Substitutions in a minibinder designed against peroxynitrite isomerase

The target was peroxynitrite isomerase from Mycobacterium leprae.

Target sequence: MPSDLCPDLQALAPLLGSWVGRGMGKYPTIQPFEYLEEVVFSHLDRPFLTYTQKTRAITDGKPLHAETGYLRVPQPGHIELVLAHHSDIAEIEVGTYSVTGDLIEVELVTTTIGLVPTAKQVTALGRFFRIDGDEFAYSVQMGAVGQPLQDHLVAVLHRKQ

Starting binder sequence: MYNEEEKEEVKKVIEAAGYFSKRFIKRYGEGYEENKARLEALIEYFKAVGDISDDELAAGYKL

A model of the two together, with the target as the first chain:
Amino acid sequence: MPSDLCPDLQALAPLLGSWVGRGMGKYPTIQPFEYLEEVVFSHLDRPFLTYTQKTRAITDGKPLHAETGYLRVPQPGHIELVLAHHSDIAEIEVGTYSVTGDLIEVELVTTTIGLVPTAKQVTALGRFFRIDGDEFAYSVQMGAVGQPLQDHLVAVLHRKQ
Amino acid sequence: MYNEEEKEEVKKVIEAAGYFSKRFIKRYGEGYEENKARLEALIEYFKAVGDISDDELAAGYKL
Repeated sequence: MPSDLCPDLQALAPLLGSWVGRGMGKYPTIQPFEYLEEVVFSHLDRPFLTYTQKTRAITDGKPLHAETGYLRVPQPGHIELVLAHHSDIAEIEVGTYSVTGDLIEVELVTTTIGLVPTAKQVTALGRFFRIDGDEFAYSVQMGAVGQPLQDHLVAVLHRKQ
Repeated sequence: MYNEEEKEEVKKVIEAAGYFSKRFIKRYGEGYEENKARLEALIEYFKAVGDISDDELAAGYKL
């Protein structure tokens, strides 16, 4: 593990690097869909990780979604994630992580969502991560006006060499 | 139709969906039964698209 990583972040060192894989989505008003994804976690020798994500259509590789932000560990077992989506949402999520052997589990939910005036009315977002060696899986939960917080996206990624 | 590599990727996503749905229920309670039904429908849709049987999936994917 990198010796220049901030000590507070050492437990999350397995997140570092580039990840590629496949995801699936659903929501009450749309048909099931799938996508390709790349996620990158890195650091700049500062007390936070950088996070970037982009998805592409399976059929032609055209860009679909992107987001970027920062992940902090304000105290052991606690995570803060601040990020912006490419179009219309900025969000702050807080939550926890646990480590059981090689397994790292993260759960996060929004405390704050900022929407541009033209945005759809997203009221909550949540995320679960599971990191197990060379496998990084996640889910995204979403709430909107008329829809409670519920599963929206799920993906499984592997390390890109 | 999925090629062999894609089929394996889809199996892993289905298994992860089951895992995360259990975590969602544990965190937010059993009052989310409609989410369970939607998860089951999503899983059956992609199993059908990929010609994937229950025997090919890890036992823990179901709710």

All structures and effects on binding described here were predicted by computation, and none was measured.

1. The first trial changed binder lysine 12 to glutamine. The lysine, in the first helix, lay against target Val156. The variant was level with the starting design by the score, so the latter remained the incumbent. Gln12 also rested on Val156, which suggested that this contact did not need a positive charge.

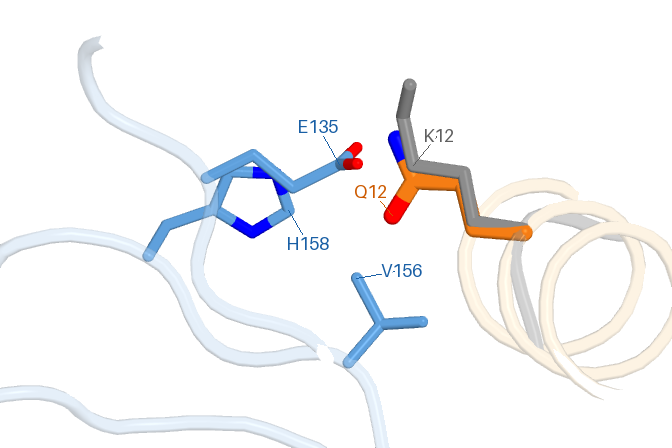
Lysine 12 to glutamine near target Glu135, Val156 and His158, with the old side chain gray, the new one orange and target residues blue. Here and below, any dashes link polar atoms that lie close in one sampled model; a bond that most other predictions lack is treated as absent in the text.

2. In the binder's second helix, arginine 38 was changed to phenylalanine. The arginine had formed a hydrogen bond with target Gln150. This design was superior by the score and became the incumbent. Phe38 lay against target Lys26 and the stretch from Asp151 to Val154, and binder Glu34 now met target Pro148 and Gln150. Broader packing around the ring probably outweighed the lost hydrogen bond.

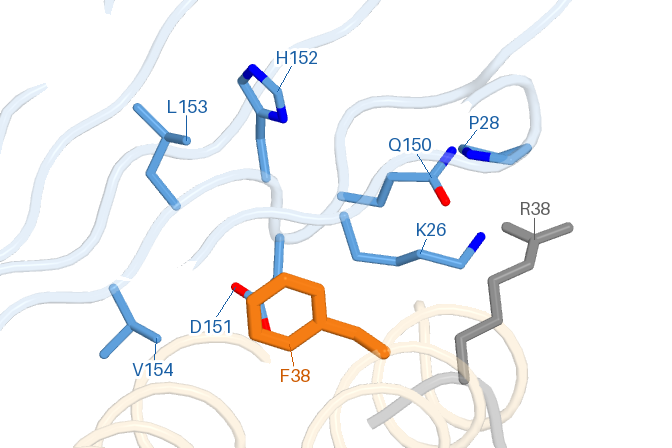
Arginine 38 to phenylalanine, with target Lys26, Pro28 and Gln150 through Val154.

3. Binder aspartate 54, a loop residue with no persistent target contact, was changed to lysine. By the score the result was comparable to the incumbent, which was retained. Lys54 also stayed clear of the target, presumably explaining why the charge reversal mattered little.

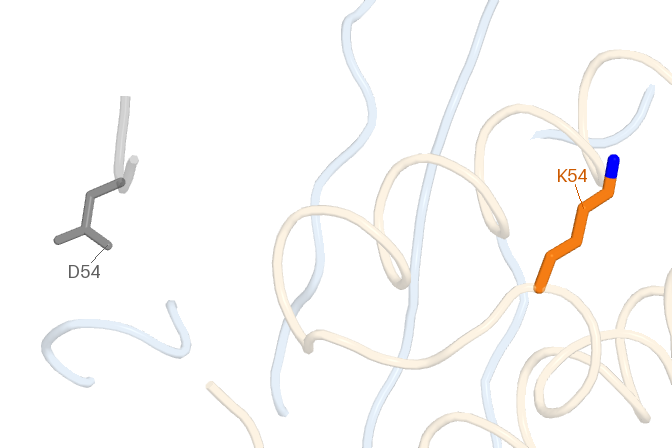
Aspartate 54 to lysine, with the old binder superimposed on the new pose and no target residue near enough to draw.

4. This trial combined binder glutamate 34 to tyrosine, asparagine 35 to lysine and alanine 58 to tyrosine. In the second helix, Glu34 had touched target Pro148 and Gln150, and Asn35 had grazed Gln150 and Asp151; Ala58, in a loop, had no lasting contact. The combination was inferior by the score and was discarded. Tyr34 kept the same partners, Lys35 formed a salt bridge with target Asp151, and Tyr58 remained unengaged. Binder Glu15 came close to target Glu135, a possible source of repulsion, but no single substitution could be blamed.

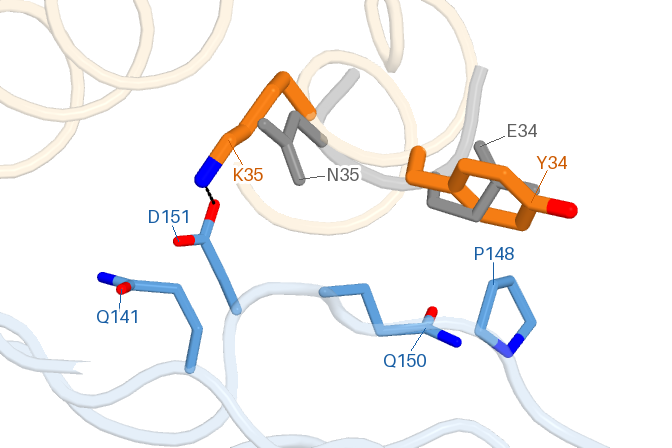
Glutamate 34 to tyrosine and asparagine 35 to lysine, near target Pro148, Gln150 and Asp151.

5. Binder phenylalanine 38, which contacted target Lys26 and Asp151 through Val154, was changed to tyrosine. The two designs were about equal by the score, and Phe38 stayed. Tyr38 retained target Lys26, Asp151 and His152 but lost Leu153 and Val154. Those last contacts were perhaps dispensable, or offset by new hydrogen bonds elsewhere.

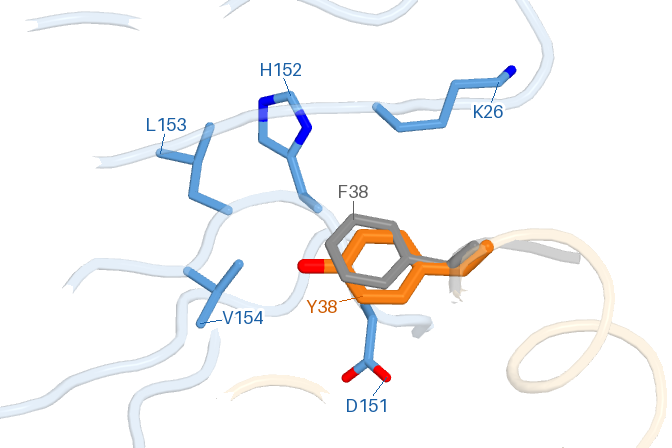
Phenylalanine 38 to tyrosine, with target Lys26 and Asp151 through Val154.

6. Binder glutamate 34, lying against target Pro148 and Gln150, was changed to histidine. The variant roughly matched the incumbent by the score and was not adopted. His34 touched the same pair, as tyrosine had, so this target loop appeared to accept quite different side chains.

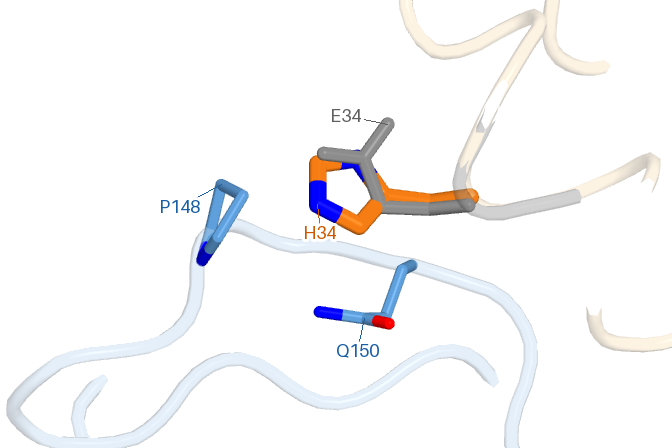
Glutamate 34 to histidine, beside target Pro148 and Gln150.

7. Binder arginine 23 was changed to tyrosine, leucine 57 to alanine and lysine 62 to isoleucine. Arg23, in the first helix, had formed salt bridges with target Glu105 and Glu107 and leaned on Phe128; the two loop residues had no stable contacts. By the score this design was far inferior, and the incumbent stood. Tyr23 still met Phe128 and hydrogen bonded to Glu107, while Ala57 and Ile62 stayed off the target. Removing a positive charge beside two carboxylates was the likeliest cause, although it was not tested alone.

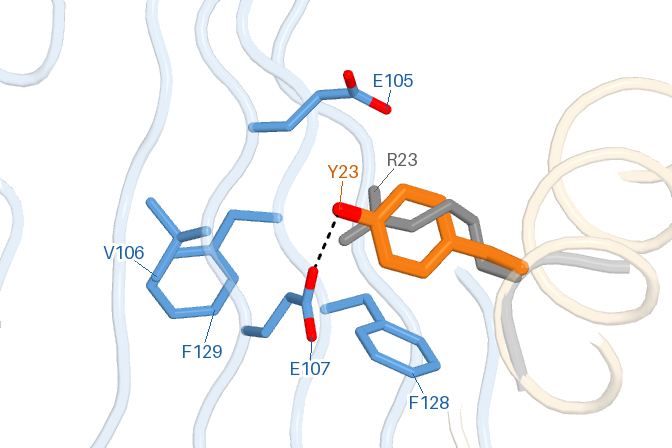
Arginine 23 to tyrosine, among target Glu105, Glu107 and Phe128.

8. The next substitutions were binder phenylalanine 38 to arginine, leucine 39 to valine and aspartate 51 to asparagine. Only Phe38 had consistently touched the target, at Lys26 and Asp151 through Val154. The result was slightly superior by the score, and all three were carried forward. Arg38 regained its hydrogen bond to target Gln150 and lay along Lys26 and Pro28; neighboring Val39 reached target Lys26 and Asp151, while Asn51, in a loop, found no partner. Since phenylalanine had outperformed arginine in trial 2, the preference at position 38 may have depended on its surroundings, possibly Val39.

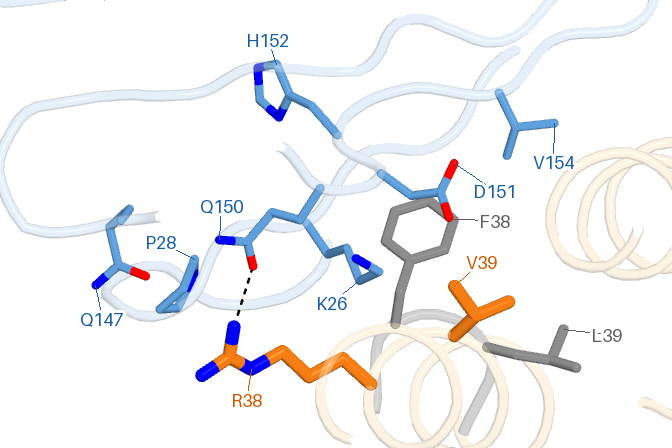
Phenylalanine 38 to arginine and leucine 39 to valine, near target Lys26, Pro28, Gln150 and Asp151.

9. Binder glycine 31 was changed to asparagine, valine 49 to lysine and alanine 59 to proline. Neither Val49, in the second helix, nor the two loop residues had maintained a target contact. The design was on a par with the incumbent by the score and was set aside. Lys49 formed a salt bridge with target Glu34, Asn31 brushed target Pro148, and Pro59 remained apart. Losses elsewhere, including binder Phe24 against target Leu149, may have cancelled any benefit.

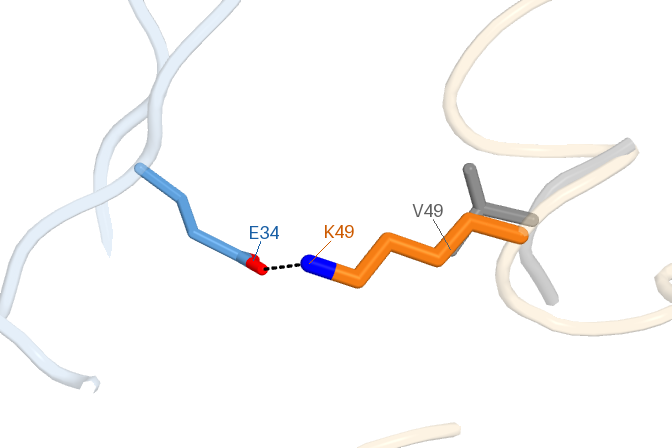
Valine 49 to lysine, with target Glu34.

10. This trial changed binder tyrosine 2 to asparagine, lysine 12 to aspartate and phenylalanine 46 to glutamate. Tyr2, in a loop, had hydrogen bonded to target Glu34, and Lys12 had contacted target Val156 and His158. Phe46, in the second helix, had covered target Met24, Pro32, Phe33 and Glu34. The variant proved far inferior by the score and was rejected. The binder shifted on the target: Asn2 disengaged, Asp12 kept only Val156, and Glu46 paired with target Lys26. Losing both aromatic rings and adding negative charge plausibly contributed, though their effects could not be separated.

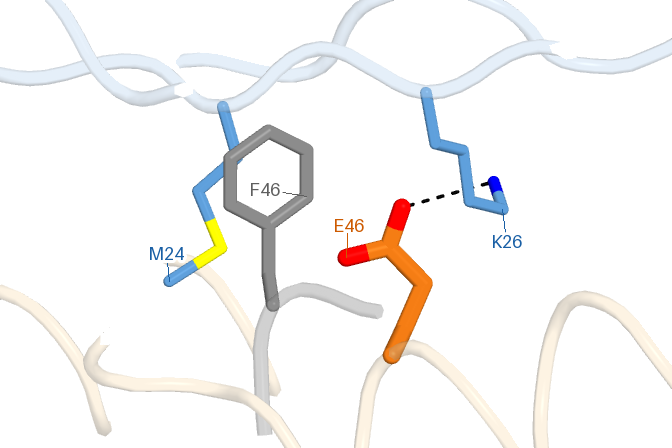
Phenylalanine 46 to glutamate near target Met24 and Lys26, with the old binder superimposed on the new pose.

11. Binder valine 49, which had no regular target partner, was changed to lysine on its own. By the score the outcome was far inferior, and the incumbent was kept. Lys49 only skimmed target Glu34, without the salt bridge of trial 9. In the first helix, binder Val10 lost target Arg22 and Met24, and binder Val13 also lost Met24. That loosened packing might account for the decline, but the contacts did not explain how the substitution caused it.

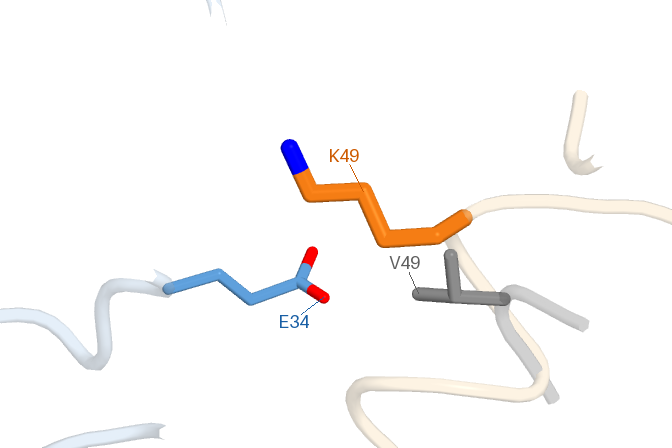
Valine 49 to lysine, shown with target Glu34.

12. Binder leucine 42, which rested on target Lys26 and Pro32 from the second helix, was changed to isoleucine. The score showed no appreciable difference, and leucine was retained. Ile42 kept both contacts, suggesting that either aliphatic shape suited the site.

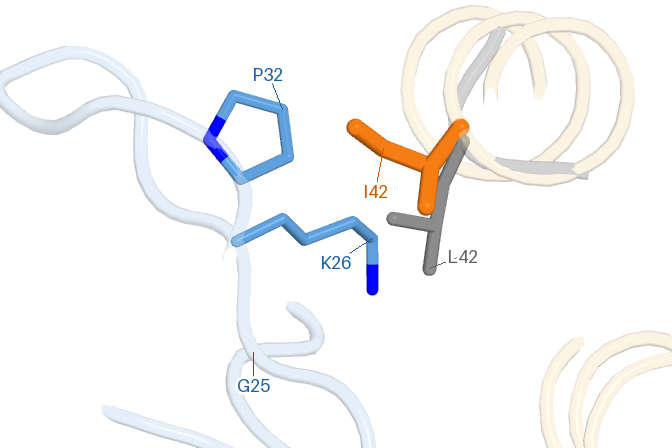
Leucine 42 to isoleucine, beside target Gly25, Lys26 and Pro32.

13. Binder phenylalanine 46, spanning target Met24 and Pro32 through Glu34, was changed to leucine. The variant was inferior by the score and was dropped. Leu46 reached only Met24, and binder Val13 lost its contacts with target Arg22 and Val154. This isolated substitution suggested that hydrophobicity alone was insufficient and that the patch favored the breadth of a ring.

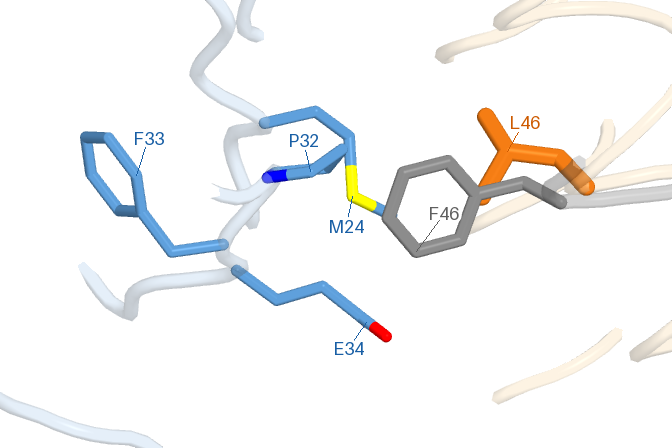
Phenylalanine 46 to leucine, with target Met24, Pro32, Phe33 and Glu34.

14. Binder glycine 29 was changed to proline, glycine 31 to asparagine, tyrosine 32 to alanine and valine 49 to lysine. Tyr32, at the start of the second helix, had lightly touched target Leu149; the others had no sustained contact. Superior by the score, this design became the incumbent. Lys49 formed a salt bridge with target Glu34, and binder Phe24 gained target Phe128. Pro29, Asn31 and Ala32 did not engage the target, but replacing two glycines may have stiffened the connection between the helices. Given trials 9 and 11, Lys49 alone could not be credited.

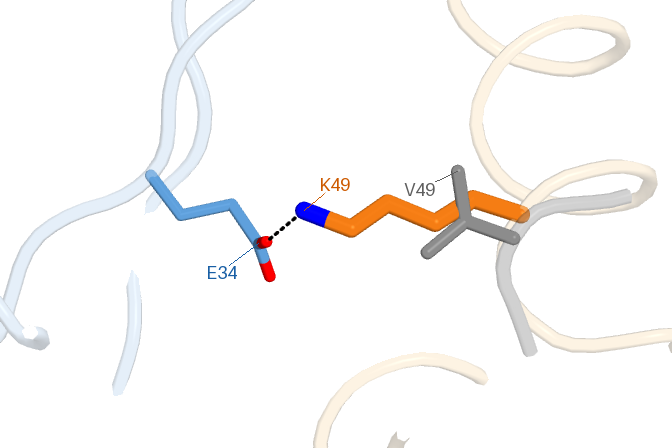
Valine 49 to lysine, alongside target Glu34.

15. Binder glycine 18 was changed to alanine, glutamate 40 to lysine, alanine 59 to proline and glycine 60 to aspartate. The first two lay in helices and the others in a loop, all without steady target partners. The variant was about equivalent by the score, leaving the incumbent in place. None of the new residues engaged the target, and contacts gained elsewhere brought no evident advantage.

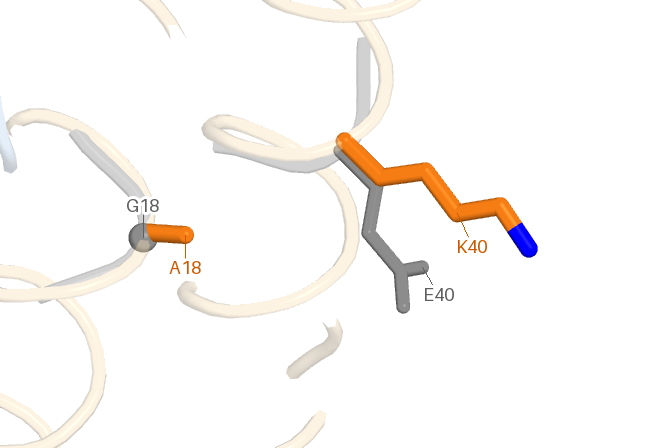
Glycine 18 to alanine and glutamate 40 to lysine, with no target residue near enough to draw.

The best design was that of trial 14, far superior to the start by the score and with a confidently predicted interface. It carried Pro29, Asn31, Ala32, Val39, Lys49 and Asn51, while position 38 had returned to arginine.

Final binder sequence: MYNEEEKEEVKKVIEAAGYFSKRFIKRYPENAEENKARVEALIEYFKAKGNISDDELAAGYKL

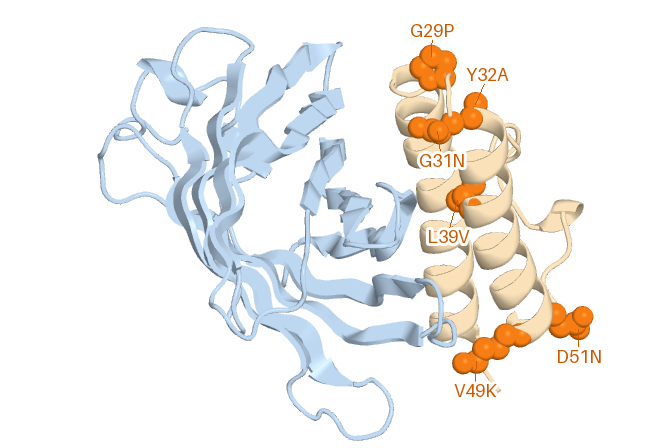
The final complex, with the target pale blue, the binder pale orange and side chains differing from the start as orange spheres.

The predictions favored a binder that covered the target's strands with nonpolar side chains and matched nearby charges. In the first helix, Val10, Val13 and Ala17 together covered target Met24, Val154 and Val156, while Phe20 and Phe24 lay around target Phe128. Binder Glu6 and Glu9 paired with target Arg22, and binder Arg23 and Arg27 with target Glu105 and Glu107. Of these positions only 23 was varied, and it appeared to need its positive charge.

In the second helix, the predictions favored an aromatic ring at 46 and accepted leucine or isoleucine at 42. Position 38 suited an aromatic residue or, in a different context, arginine. Changes to avoid were shrinking Phe46, the combinations that removed Arg23 or both Tyr2 and Phe46, and introducing Lys49 alone. A new salt bridge did not reliably improve predicted binding, particularly when existing packing was lost.